Student: A phenylalanine on a strand of the target, a Rieske domain-containing protein from Desulfobulbales, meets all three binding loops of this nanobody. Both chains are numbered sequentially, without an antibody scheme.

The target is: MSTKFSRRSLLAWLGGLALALPLFRFIGFKVPRKPIYIEIHKSAPTNGVIVNSNFILFDKDDSCWALSRKCTHLGCKLNYLEEMDILECPCHQSKFNSTTGAVIEGPAKKPLQFYTVEKRDNDPLYVVTI

The starting binder is: EVQLVESGGGLVQAGGSLRLSCVASGIISSLHALAWYRQPPGNERDWVATIFGKRKVYADSVKGRFTVSRDNAKNTLYLQMNSLEPEDTATYYCWDQNNGIWGQGTLVTVSS

Structure prediction before any mutation:
């Protein structure tokens, strides 16, 4: 008993794969996720920085924004270095711009996730969209 | 569902100017960080400029020569490139940093 694949059977599998590949691309198409809103019930201190477990919020020069604390190299939690005005990973010393999250120094190669911040007159004083 | 499409790339002589456009297929908040990156041949993507709200931030290598801007009514991000040098040769990408969405890129070639 032999179960050899013929040229026609191989071509049928290749044809089936060619039809399935676009469908897998559509199945893998990113569905927009529902935004998560994080309420901040306190004002920023004089340095304009609020450190949360997941992000660092900046309220400076009439602008508000937040950057993820997750290093894009291996996921270590970033620290804000106020004197240098950068974010630094304690694991491998990657450095990131505190305004844009752009990489200043590797080994990280990708910028930080950016979060918008709505500053409000009444509590919650900030709403961060993740 | 939002897609970003760059245009305006091409061949230009050193010292010349070029304006890149990036059109979004849907509305993107003016508070999103929108950025231009560039990838020189055989190299990794390098950050060029970012705009969010009223803030504009530039890489040192393009400061004074490039200007990023945004037209919210047209859902369009622009990069005005002046005083182009051969080292500016790259594929230029626009990027919505909040959503992690990249455009397809537009090639800019600066000949000496």
């Amino acid at each position: 008993m032999s179960t050899k694949f013929s040229r026609r059977s191989l071509l049928a599998w290749l044809g089936g794969l060619a039809l399935a590949l676009p469908l897998f691309r559509f199945i893998g198409f990113k569905v927009p996720r529902k935004p998560i809103y994080i309420e901040i019930h306190k004002s920023a201190p004089t340095n304009g920085v609020i450190v949360n477990s997941n992000f660092i919020l900046f309220d400076k020069d009439d602008s508000c924004w937040a950057l993820s604390r997750k290093c894009t190299h291996l996921g270590c939690k970033l620290n804000y270095l106020e004197e240098m005005d950068i974010l630094e990973c304690p694991c491998h010393q990657s450095k990131f711009n505190s305004t844009t999250g752009a990489v200043i120094e590797g080994p990280a190669k990708k910028p930080l996730q950016f979060y918008t911040v709505e500053k409000r007159d009444n509590d919650p004083l900030y709403v961060v969209t993740i | 569902e939002v897609q970003l499409v760059e245009s305006g790339g091409g061949l230009v002589q050193a010292g010349g100017s070029l304006r890149l456009s990036c059109v979004a297929s849907g509305i993107i908040s003016s508070l999103h960080a929108l950025a231009w990156y560039r990838q020189p041949p055989g190299n990794e993507r390098d950050w060029v400029a970012t705009i969010f709200g009223k803030r504009k931030v530039y890489a040192d290598s393009v400061k004074g020569r490039f200007t990023v801007s945004r037209d919210n009514a047209k859902n369009t991000l622009y990069l005005q490139m002046n005083s182009l040098e051969p080292e500016d040769t790259a594929t230029y990408y626009c990027w919505d940093q909040n959503n992690g969405i990249w455009g397809q890129g537009t090639l800019v070639t600066v000949s000496s």

How do they fit together?

Tutor: That residue is target F114, touched by binder A33 in CDR1, F52 in CDR2, and Q97 and N98 in CDR3. Binder R55 and E44 form salt bridges with target D61 and K109, respectively. All structures and binding effects here are computed rather than measured, and may be mistaken.

Student: Summarise what the binder swap F52W does to binding.

Tutor: Predicted binding is reduced. Both rings lie against target W65, T99 and F114, and binder Y37 gains contact with target P111. The contacts don't explain the drop, though tryptophan may be too bulky here. F52 stays.

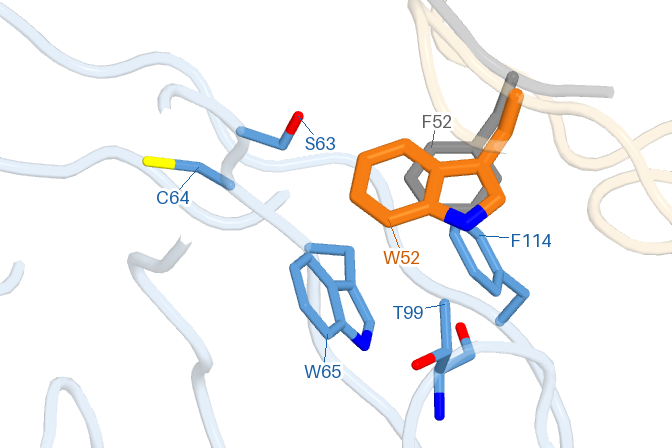
F52W near target W65, T99 and F114, with the old side chain gray, the new one orange and target residues blue. Dashes in these pictures mark polar contacts in a single prediction; the discussion ignores those that don't recur across predictions.

Student: Give me a call on Q97Y: keep, cut, or indifferent?

Tutor: Cut; modelled binding worsens sharply. Glutamine hydrogen-bonds to the backbone of target T100 and L112, while its own backbone bonds to Q113. Tyrosine rests against T100, P111 and F114 but retains only the T100 bond. The added packing seems a poor trade for those polar links.

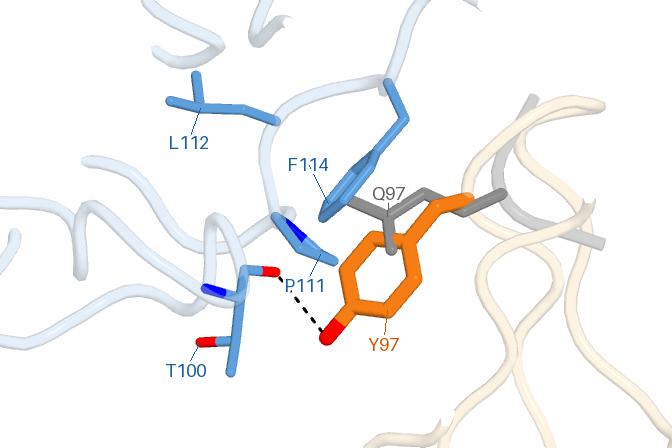
Q97Y with target T100, P111, L112 and F114.

Student: Is the binder worse with L31F, A33M and R55W together?

Tutor: Yes, it is predicted to bind far worse. The original residues touch target T116, touch F114 and pair with D61, respectively. The variant has no reliable bound structure, so crowding or lost charge is only a guess, and no single swap takes the blame.

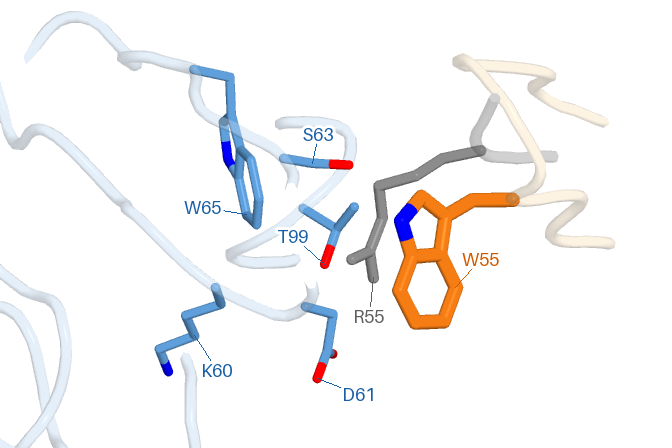
R55W with target K60, D61, S63, W65 and T99.

Student: Is it true that L31T would leave binding unaffected?

Tutor: Yes, essentially unaffected in the prediction. Threonine keeps leucine's contact with target T116 and adds a hydrogen bond from its backbone. Binder N98 also bonds to T116. These extra bonds bring no clear benefit, so the working design is still the starting one.

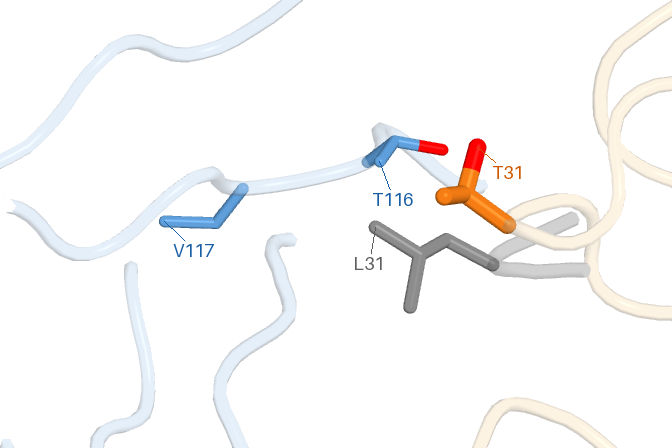
L31T beside target T116 and V117.

Student: Is binding lost with N99D?

Tutor: No, it's expected to be preserved. Neither side chain at this CDR3 position makes lasting contact with the target, so the new negative charge presumably finds no partner there. N99 stays.

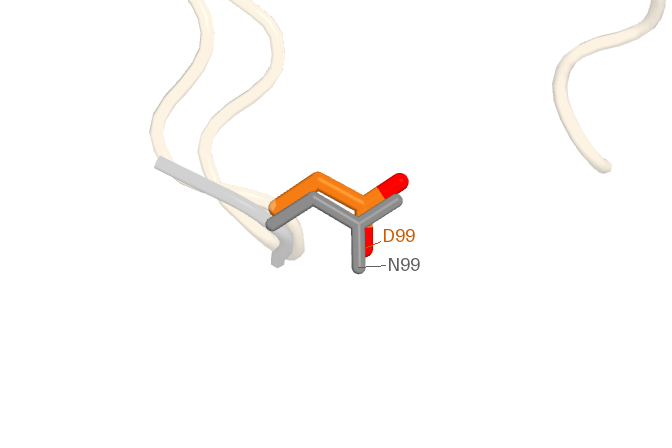
N99D, with no target residue close enough to draw.

Student: Would L31F, V57L and N98Y together make a stronger or weaker binder?

Tutor: Much weaker, as computed. Binder F31 still touches target T116, and L57 in CDR2 reaches T99 as well as T100. Binder Y98 gives up asparagine's packing and hydrogen bond with target F114, instead bonding to target R33 and touching Y115, T129 and I130. Leaving F114 may be costly, but this trial doesn't isolate that.

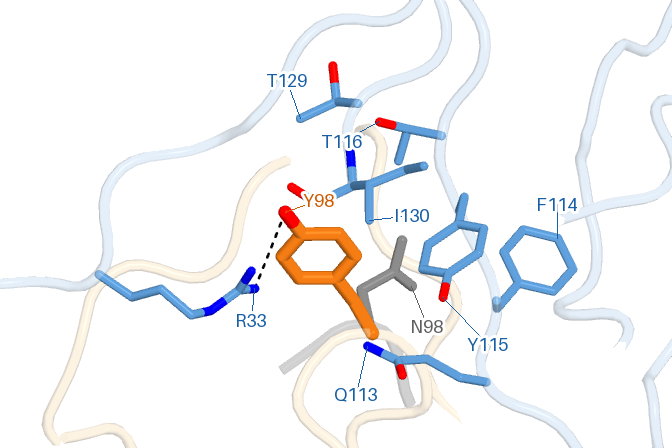
N98Y among target R33, F114, Y115, T129 and I130.

Student: Sum up the consequence of R55Q.

Tutor: Greatly reduced binding is predicted. Arginine in CDR2 pairs with target D61 and lies along S63 and W65, whereas the shorter, neutral glutamine only grazes them. Both charge and reach probably matter, and R55 remains.

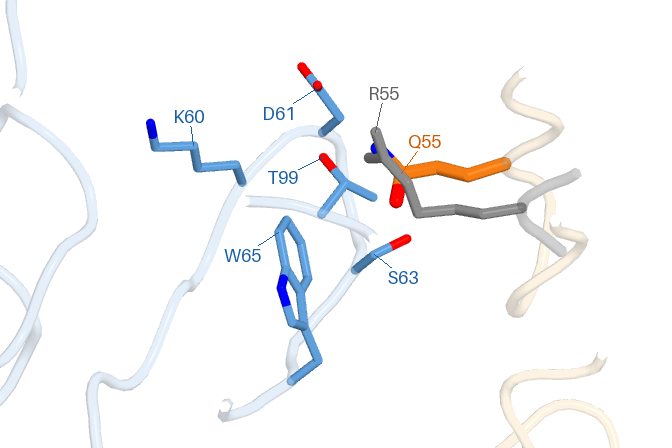
R55Q near target D61, S63 and W65.

Student: What's your call on H32N, F52I and Q97A together: keep, cut, or indifferent?

Tutor: Keep; predicted binding improves, and all three enter the working design. Position 32 in CDR1 hardly reaches target T116 either way, and I52 retains the contacts with W65, T99 and F114. A97 loses glutamine's hydrogen bonds but still touches F114 and now bonds to it backbone to backbone.

Elsewhere, binder Y37 and W102 settle against target P111, binder N98 trades its bond to F114 for one to T116, and binder R55 eases off W65. A smaller residue 97 may let the backbones approach, though the credit belongs to the group.

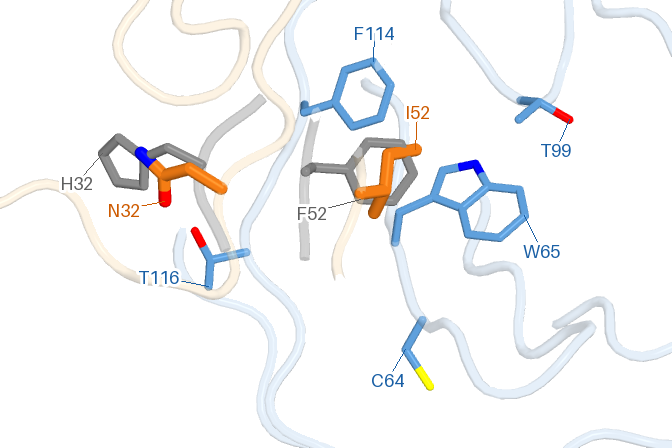
F52I and H32N with target W65, T99, F114 and T116.

Student: Does G100N bind worse than this working design?

Tutor: No, it is modelled to bind better, and it carries forward. Neither glycine nor asparagine at this CDR3 position holds a steady contact with the target, so the contacts leave the gain unexplained.

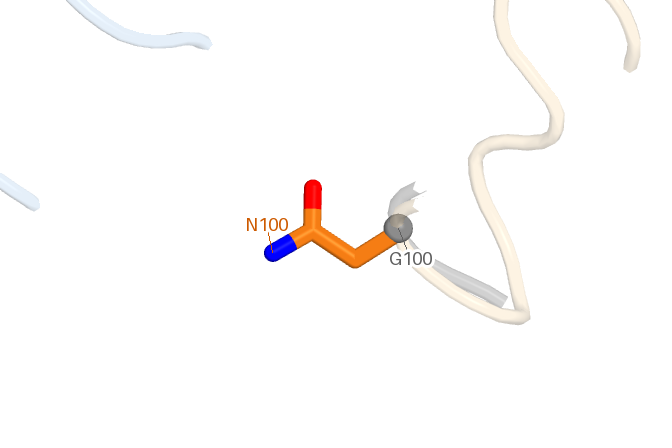
G100N, with no target residue near enough to show.

Student: Would L31T leave binding unaffected in this background?

Tutor: No, predicted binding would drop. Leucine rests on target T116, while threonine now only brushes it, without the earlier hydrogen bond. The intervening swaps may have shifted the loop so that leucine's length matters. L31 stays.

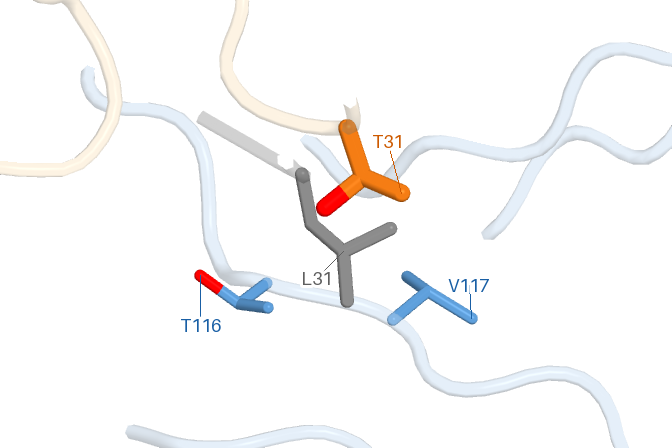
L31T with target T116 and V117.

Student: Is binding lost with R55Y, W95L and A97V combined?

Tutor: Yes, computed binding declines steeply. Binder R55 only skims the target in the working design, and Y55 makes fuller contact, lying against K60, W65 and T99 and bonding through its backbone to S63. But in CDR3, L95 loses tryptophan's contact with target P111, and V97 loses the backbone bond to F114. Binder Y37 and W102 also leave P111, and N98 loses its bond to Q113. The gains around CDR2 apparently cannot offset these losses.

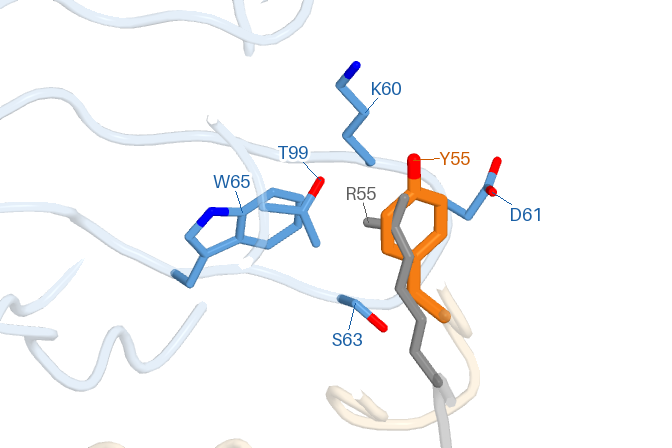
R55Y with target K60, S63, W65 and T99.

Student: With A97V alone, would you call the result stronger or weaker?

Tutor: Far weaker, by prediction. Alanine sits against target F114 with their backbones bonded, while the valine variant cannot be placed on the target with confidence. Its branched side chain plausibly obstructs that close approach, which could also account for much of the previous trial's loss.

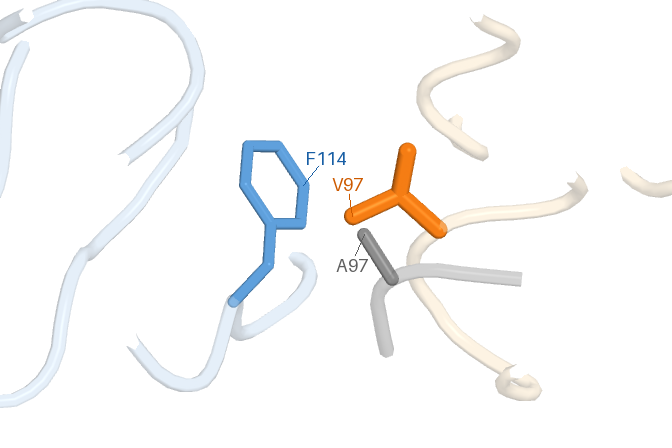
A97V beside target F114.

Student: Summarise the effect of A97G.

Tutor: Enhanced binding is predicted, so G97 joins the working design. Glycine gives up alanine's packing on target F114 but keeps the backbone bond. Binder W95 now reaches F114, and binder N100 touches Q113. Removing the methyl group seems to let its neighbours close in.

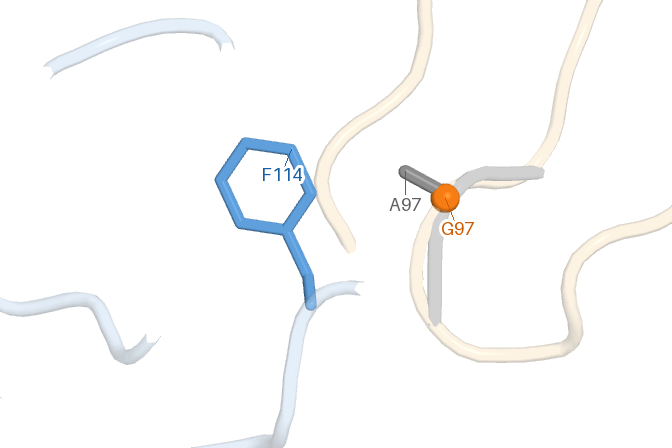
A97G beside target F114.

Student: Keep, cut, or indifferent on I52V?

Tutor: Indifferent; modelled binding is flat. Isoleucine touches target W65 and F114, while the shorter valine keeps only W65. A new bond from the backbone of binder K54 to target S63 may compensate. I52 stays.

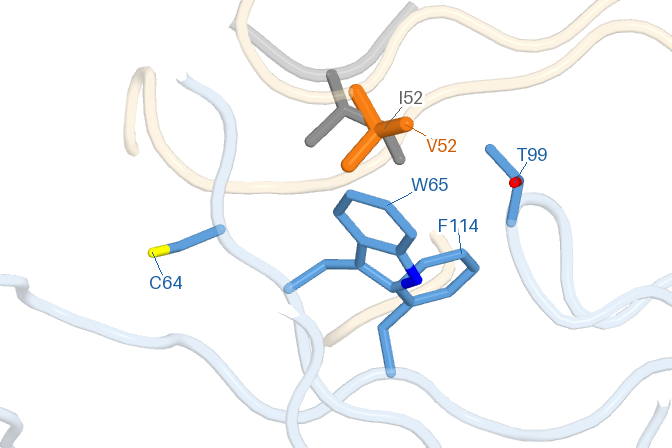
I52V with target W65, T99 and F114.

Student: Is the binder worse after G97P?

Tutor: Yes, it is expected to bind far worse. Proline retains a backbone bond with target F114 and packs against it, and binder I52 gains contacts with S63 and T99. However, binder W95 loses F114 and N100 loses Q113. Proline's rigid ring probably reshapes the loop or displaces those neighbours.

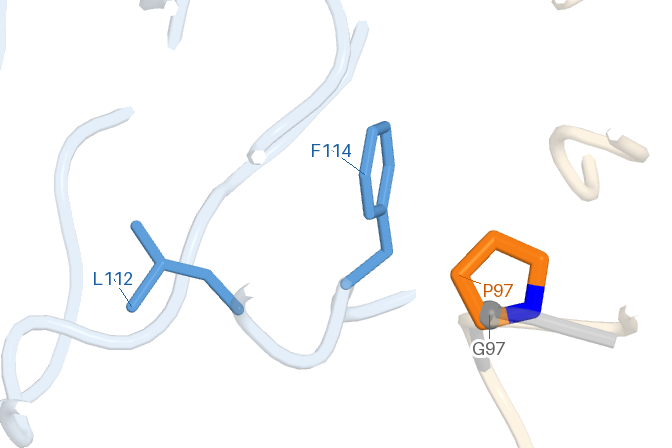
G97P with target L112 and F114.

Student: Which design comes out best overall?

Tutor: The one carrying H32N, F52I, Q97G and G100N. It is predicted to bind far better than the start, with a confidently modelled interface.

Its sequence is: EVQLVESGGGLVQAGGSLRLSCVASGIISSLNALAWYRQPPGNERDWVATIIGKRKVYADSVKGRFTVSRDNAKNTLYLQMNSLEPEDTATYYCWDGNNNIWGQGTLVTVSS

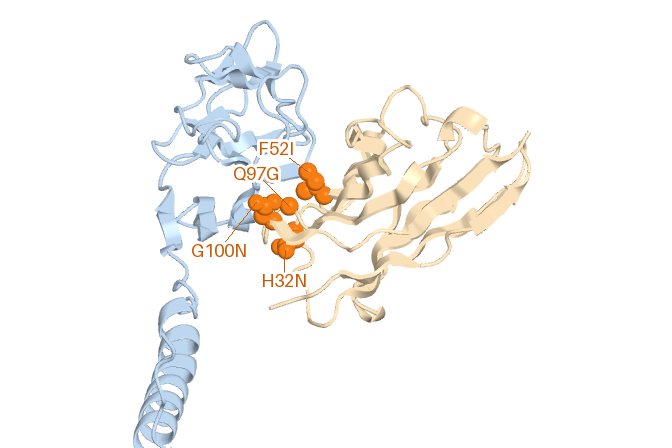
The whole final complex, with the target pale blue, the binder pale orange and side chains that differ from the start as orange spheres.

Student: So what does this target want from a binder?

Tutor: The predictions favor a CDR3 lying close against the target's F114 strand. That means glycine at binder position 97, bonded backbone to backbone, and asparagine at 98, bonding to target Q113 and T116. The binder's aromatic W95, Y37 and W102 cover target P111. Asparagine is also favored at binder position 100, for unclear reasons.

Around that core, they favor leucine at 31 against target T116, a modest hydrophobic residue such as isoleucine or valine at 52 against W65, and arginine at 55, which pairs with D61 in the final model. Binder E44 pairs with target K109, though no trial tests it.

They argue against tyrosine, valine or proline at 97, tryptophan at 52, glutamine at 55, and several bulky swaps at once. On this surface, a close backbone fit appears to count for more than added side-chain contact.